Reading a nanobody interface on a TfoX C-terminal domain

An arginine, with its long, flexible side chain and positively charged tip, sits on one helix of this site, among lysines, glutamates and hydrophobic residues. The target is a TfoX C-terminal domain-containing protein from unclassified Bacteroidota, possibly just one domain of it.

Target sequence: MGKLLHLPNIGQELEKKLLAAGIDSPERLREKGSRNAFVKIKTIDSSANFDMLLSLEGAVQGLLSDELEIQTTSELKEFMEIFNQ

Starting nanobody: QVQLVESGGGSVQAGGSLRLSCVASGDTYRIMIIGWFRQAPGKEREGVAALHIDDGVGYYADSVKGRFTVSLDNAKNTVYLQMNSLKPEDTALYYCAAVVSDRGSTPPGVQKMYWGQGTQVTVSA

In silico complex, binder last:
């Protein structure tokens, strides 16, 4: 079993949501990517928001969410338009 | 590279139905999400619906929930937006967009989005 809690930005609450969405390891999360994981969580948790998406991308890249490059955060913000957020 | 072409727009009376198509070509095996957006004259673009390709999970904006349905035909690399009970407020230029999963892209962490050119939907009162 992978250990999601070892990834940056992933606390117990986000781990719980990832597990509920069928993403049960760091390897699985990296394979799916932040946007894919976010959509899966959003369908079971309507409170999922931009901060969560940033946390997931940071976890994928091995960075704290506030260390993400501005180009990355801008593109994630564009993606959030799907959800009108 | 991924190319997207929308079709199926047109004019319809309020209460009517239309079915939009988004045909994908190119590196379609890398598409993970197809989203539908719309933009009415003088308004900002808004998200309408999205489909997660690998498991068929769909997301819908509250304004279209229960009226619009997104579906996939894998054999044709086509995502559909079925629009029922159309209202004049649904009048807009409708676009599809694809999120492509490519973890090897530069800059790091960027998944590319590709956009279609749009198809017009006009709903008369």
């Amino acid at each position: 079993m992978g250990k999601l809690l070892h990834l940056p930005n992933i606390g117990q609450e986000l781990e719980k949501k990832l597990l509920a969405a069928g993403i049960d390891s760091p390897e699985r999360l990296r394979e799916k990517g932040s946007r894919n994981a976010f959509v899966k969580i959003k369908t079971i948790d309507s409170s999922a928001n931009f901060d969560m998406l940033l946390s997931l991308e940071g976890a994928v890249q091995g960075l704290l969410s506030d260390e993400l490059e501005i180009q990355t955060t801008s593109e994630l913000k564009e993606f959030m338009e799907i959800f009108n957020q | 590279q991924v190319q997207l072409v929308e079709s199926g727009g047109g004019s319809v009376q309020a209460g009517g139905s239309l079915r939009l198509s988004c045909v994908a070509s190119g590196d379609t095996y890398r598409i993970m999400i197809i989203g539908w957006f719309r933009q009415a004259p003088g308004k900002e673009r808004e998200g309408v619906a999205a489909l997660h390709i690998d498991d068929g999970v769909g997301y819908y904006a509250d304004s279209v929930k229960g009226r619009f349905t997104v579906s996939l035909d894998n054999a044709k690399n086509t995502v559909y937006l079925q629009m029922n009970s159309l209202k004049p407020e649904d009048t807009a230029l409708y676009y599809c967009a694809a999120v492509v999963s490519d973890r090897g892209s530069t800059p790091p962490g960027v998944q590319k989005m590709y956009w279609g050119q749009g198809t017009q939907v006009t709903v008369s009162a």

Residues are numbered sequentially along each chain, not by an antibody scheme. All structures and changes in binding here come from computation, and no experiment has checked them. Each step makes one replacement in the incumbent, the best design so far. The first incumbent is the starting nanobody, which has no reliably modelled position on the target.

Ala50→Gly, in the binder's CDR2, is expected to hurt. Glycine removes a methyl group and loosens the backbone, but neither version docks convincingly, so contacts cannot explain the result. Ala50 stays.

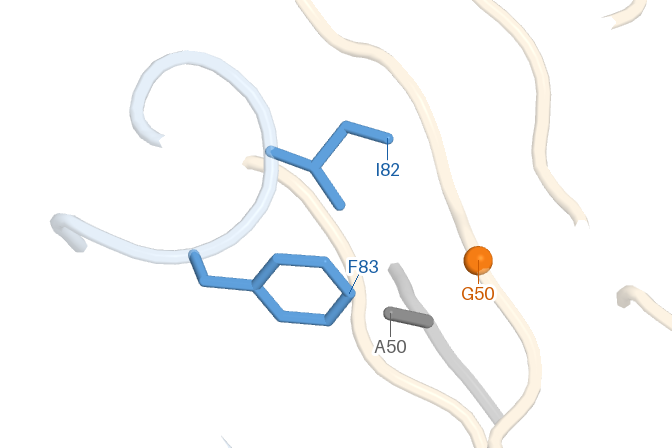
Ala50→Gly near target Ile82 and Phe83, with the old side chain gray, the new one orange and target residues blue. These views use one predicted model apiece and draw its polar contacts as dashes; some don't hold up in repeat predictions, and the text doesn't count them.

Arg103→Leu in CDR3 leaves predicted affinity about the same. Trading a positive charge for a hydrophobic group still yields no dependable placement, and the incumbent stands.

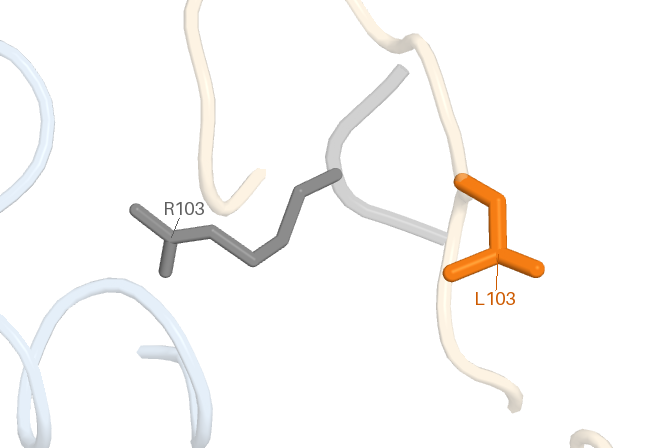
Arg103→Leu, with the old binder overlaid on the new pose and no target residue close enough to draw.

With Met32→Asn in CDR1, the prediction is essentially level. The docking is as uncertain with a short amide as with methionine, so this says little about what the position prefers. Met32 remains.

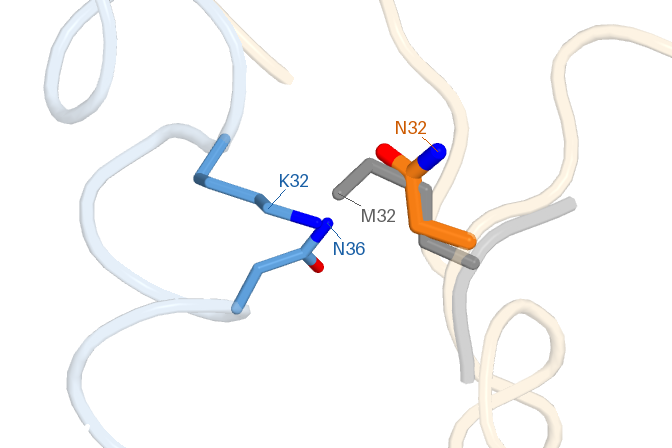
Met32→Asn beside target Lys32 and Asn36.

Lys112→Leu in CDR3 comes out ahead in the prediction. The model now settles on a pose, with leucine resting against target Arg35. Plausibly it helps to remove a positive charge near that arginine and offer a nonpolar surface instead. This design becomes the incumbent.

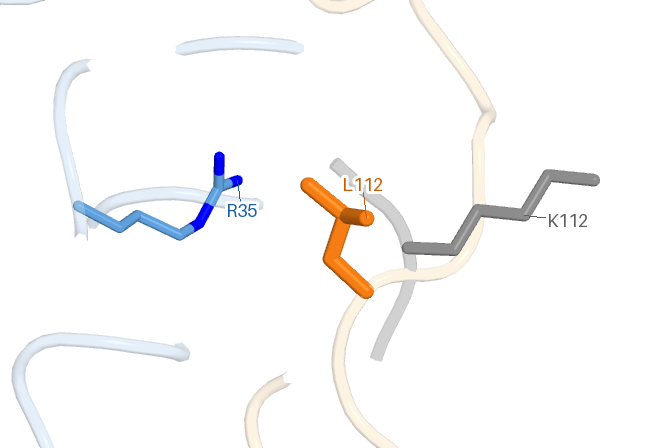
Lys112→Leu with target Arg35.

Predicted affinity increases with Val99→Asp, also in CDR3. Valine lies against target Phe79; aspartate keeps that contact, leans on Arg35 and forms a salt bridge with it. New backbone hydrogen bonds also run from binder Val100 to Arg35 and from binder Thr106 to target Glu57 and Thr72, suggesting that the charge pair helps seat the whole loop. Asp99 is carried forward.

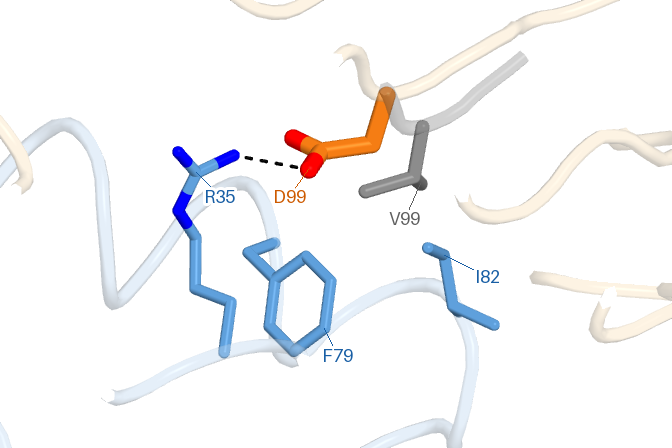
Val99→Asp among target Arg35, Phe79 and Ile82.

The Asp54→Glu variant, altered in CDR2, is predicted to bind more tightly. Both acids form salt bridges with target Lys32 and Lys40, but glutamate adds a hydrogen bond to target Asn36, probably thanks to its longer reach. Glu54 joins the incumbent.

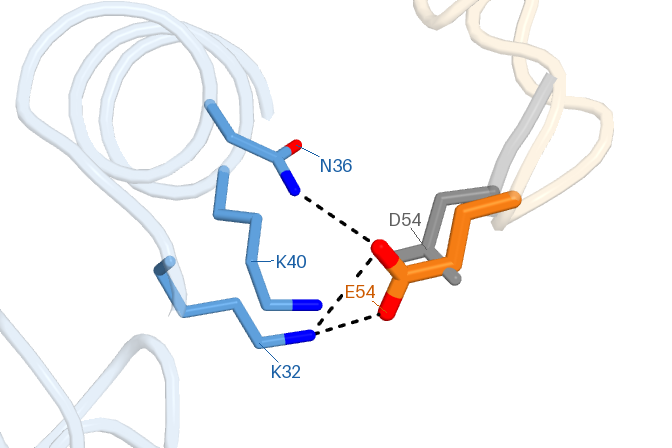
Asp54→Glu with target Lys32, Asn36 and Lys40.

His52→Gln, in the same loop, comes out behind in the prediction. Glutamine repeats histidine's hydrogen bond to target Asn36 and its contact with Val39, yet binder Tyr59 loses a hydrogen bond to target Thr43. The rigid ring may support the surrounding geometry better than a flexible amide does. His52 is retained.

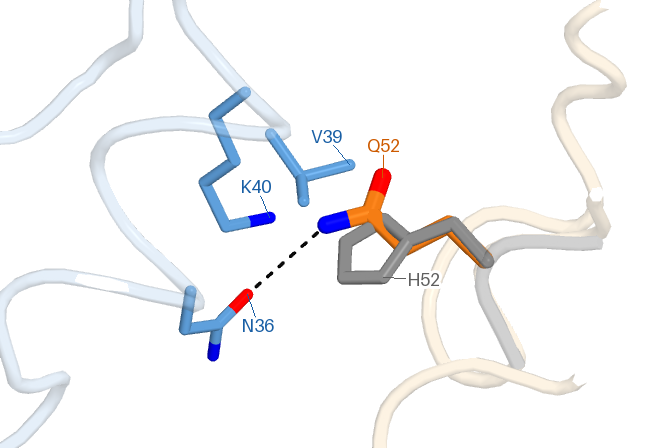
His52→Gln facing target Asn36, Val39 and Lys40.

Ser101→Arg in CDR3 makes no appreciable difference to predicted binding. Serine only grazes target Arg35, whereas arginine hydrogen-bonds to the backbone of target Glu31. Meanwhile binder Thr106 stops packing against target Glu57, so gain and loss may cancel. The incumbent keeps serine.

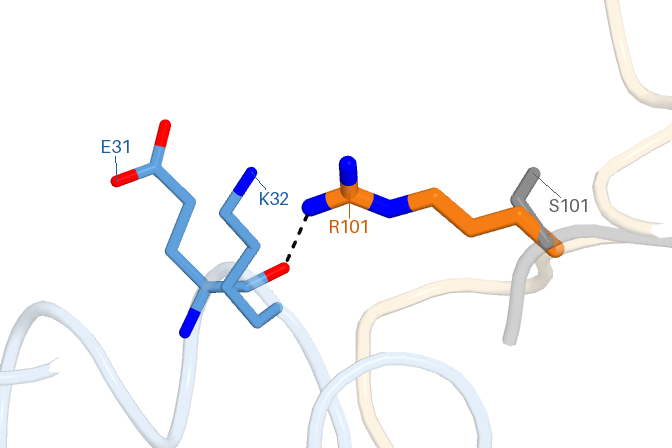
Ser101→Arg near target Glu31 and Lys32.

Tyr59→Trp in CDR2 is expected to help. Tyrosine contacts target Val39 and Phe83 and hydrogen-bonds to Thr43 and the Val39 backbone. Tryptophan keeps only the Phe83 contact, and binder Thr106 loses its packing on Glu57. However, binder Met32 now meets Val39, and binder Met113 meets target Ile82. Better hydrophobic fit across the interface seems to outweigh the lost bonds, and Trp59 is adopted.

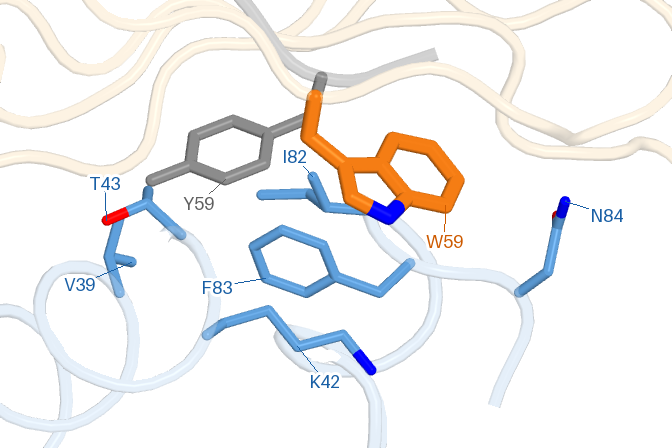
Tyr59→Trp with target Val39, Lys42, Thr43, Ile82, Phe83 and Asn84.

When Ser101→Arg is tried on this new incumbent, predicted affinity decreases. Neither residue holds a lasting target contact here, and the methionine contacts with Val39 and Ile82 that arrived with Trp59 disappear. The same replacement can evidently be neutral in one background and costly in another. Ser101 stays.

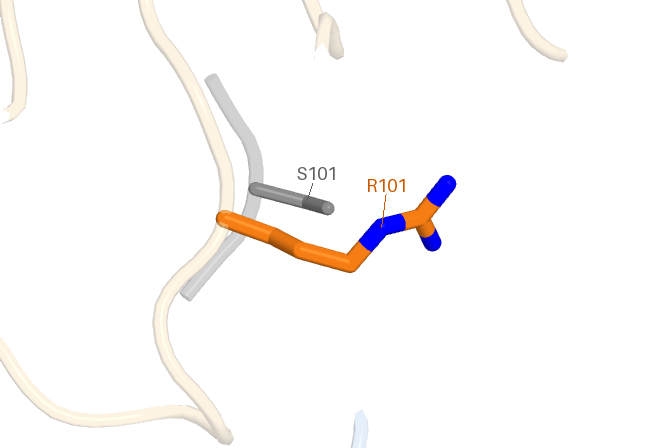
Ser101→Arg in the Trp59 background, with no target residue near enough to show.

Thr28→Asp in CDR1 is predicted to bind much more weakly. Neither side chain consistently touches the target, but the pose moves: binder Met32 leaves target Arg35, Val39 and Phe79, while binder Ile33 takes up contacts with Arg35, Asn36 and Phe79. The effect looks indirect, perhaps through the shape of the loop. Thr28 is kept.

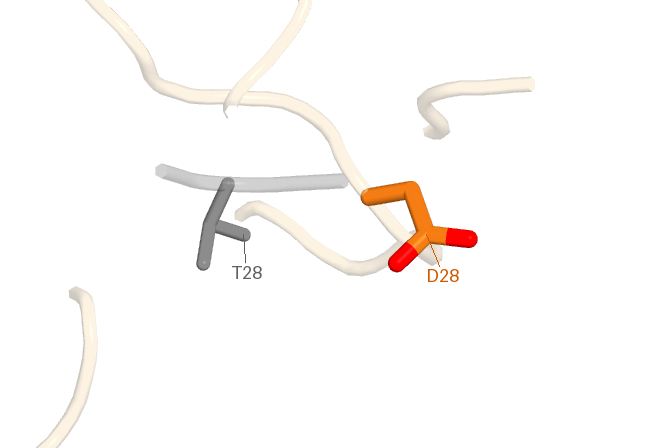
Thr28→Asp, with the old binder superposed on the new pose and no target residue within drawing range.

Met113→Asp in CDR3 falls far behind in the prediction. Methionine nestles against target Glu78 and Ile82; with aspartate, the complex no longer has a trustworthy pose. A short acid is likely a poor neighbor for both a glutamate and a hydrophobic side chain. The replacement is dropped.

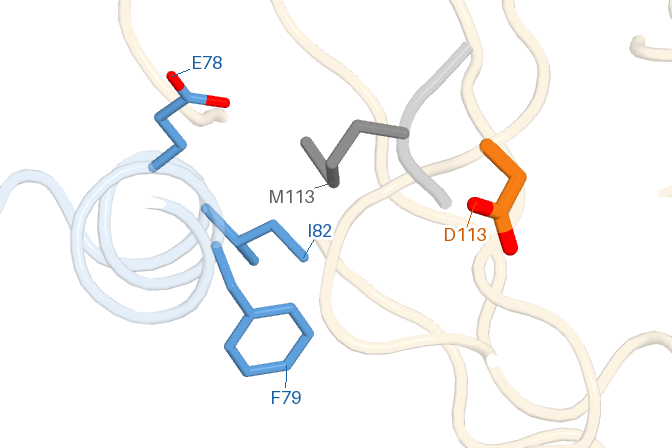
Met113→Asp by target Glu78, Phe79 and Ile82.

Asp99→Ser is expected to hurt. Serine still touches target Phe79 but offers Arg35 a hydrogen bond in place of the salt bridge. Binder Thr106 also loses its hydrogen bond to Arg35, and binder Met32 its contact with Val39. Since aspartate outranks both valine and serine in the predictions, charge appears to matter here, and Asp99 stays.

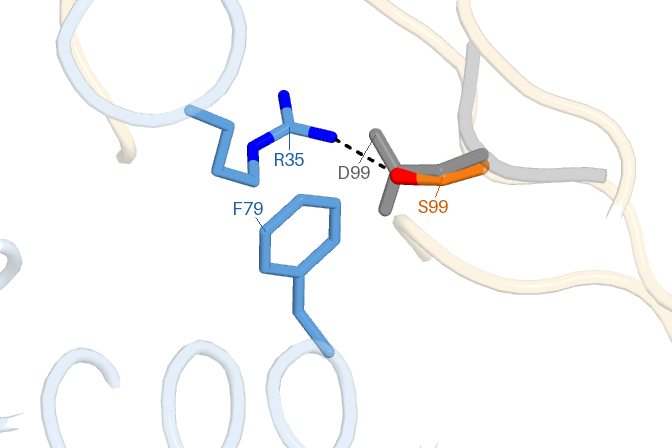
Asp99→Ser with target Arg35 and Phe79.

Predicted affinity drops sharply with Thr106→Gln in CDR3. Threonine hydrogen-bonds to target Arg35 and Glu57, bonds through its backbone to Glu57 and Thr72, and fits against Thr72 and Leu76. Glutamine sustains none of this, and binder Met32 comes off Val39. The longer side chain probably cannot fit this snug spot, so the incumbent holds.

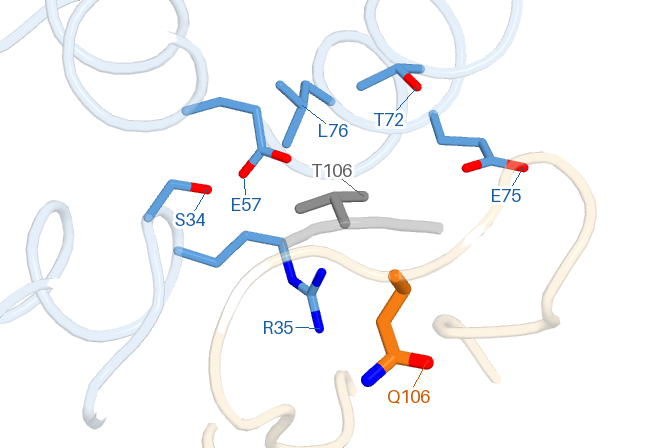
Thr106→Gln amid target Ser34, Arg35, Glu57, Thr72, Glu75 and Leu76.

Leu112→Val is expected to hurt badly. By now leucine only brushes target Arg35, while valine packs against it and binder Trp115 gains a hydrogen bond to target Glu78. Against that, binder Met32 loses Val39 and binder Glu54 loses its bond to Asn36. The local contacts do not explain so large a penalty, but being nonpolar is apparently not enough here. Leu112 remains.

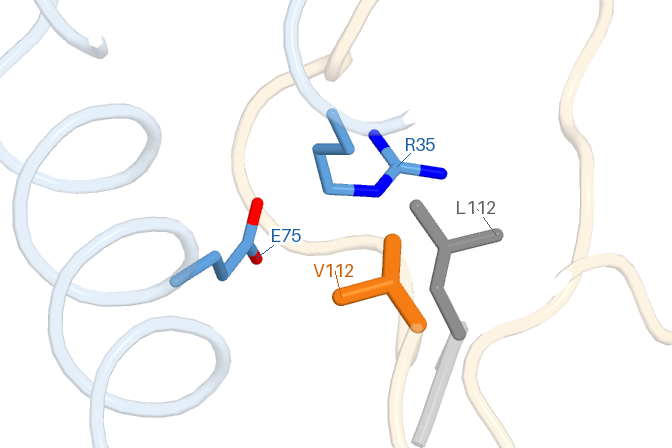
Leu112→Val beside target Arg35 and Glu75.

The Val100→Asp variant, changed in CDR3, is predicted to bind far more weakly. Valine's backbone hydrogen-bonds to target Arg35, whereas aspartate hardly reaches that residue, and binder Glu54 loses its bond to Asn36. An acid here may disturb the loop instead of pairing with the arginine. Val100 is kept.

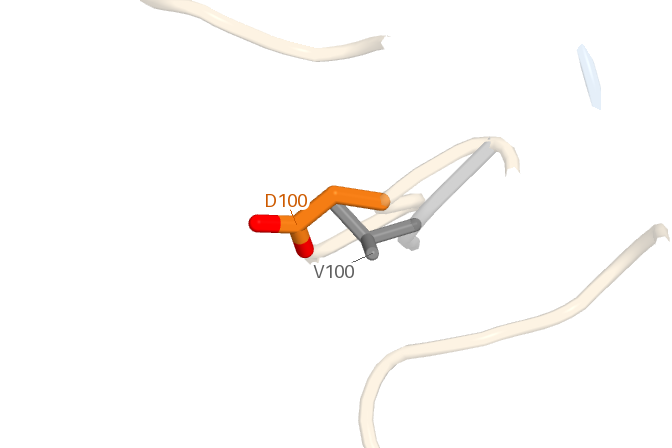
Val100→Asp, with no target residue close enough to appear.

The best design overall carries Lys112→Leu, Val99→Asp, Asp54→Glu and Tyr59→Trp. It comes out far ahead of the start in the prediction and has a confidently modelled interface.

Final nanobody: QVQLVESGGGSVQAGGSLRLSCVASGDTYRIMIIGWFRQAPGKEREGVAALHIEDGVGWYADSVKGRFTVSLDNAKNTVYLQMNSLKPEDTALYYCAADVSDRGSTPPGVQLMYWGQGTQVTVSA

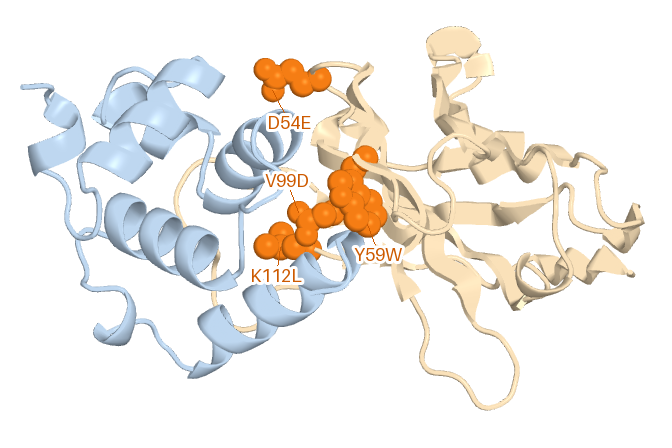
The whole final complex, with the target pale blue, the binder pale orange and the replaced side chains as orange spheres.

For this target, the predictions favor a CDR3 built around target Arg35: an acid at binder position 99, valine at 100 with its backbone bonded to the arginine, and a compact threonine at 106 linking Arg35, Glu57 and Thr72. At 112 they prefer leucine to lysine or valine.

They also favor hydrophobic cover for target Val39, Phe79, Ile82 and Phe83, supplied by binder Met32, Ile33, Trp59 and Met113. Alongside it, binder His52 and Glu54 hydrogen-bond to target Asn36. In the final model, binder Glu54 pairs with target Lys32, binder Asp55 with Lys40, and framework Arg45 with Glu81, though Asp55, Arg45 and Ile33 are never varied.

The predictions argue against acids at binder positions 28, 100 and 113, glutamine at 52 or 106, and arginine at 101 once Trp59 is present. A new local contact is no guarantee of progress, especially if the binder slips off target Val39 or Asn36 elsewhere.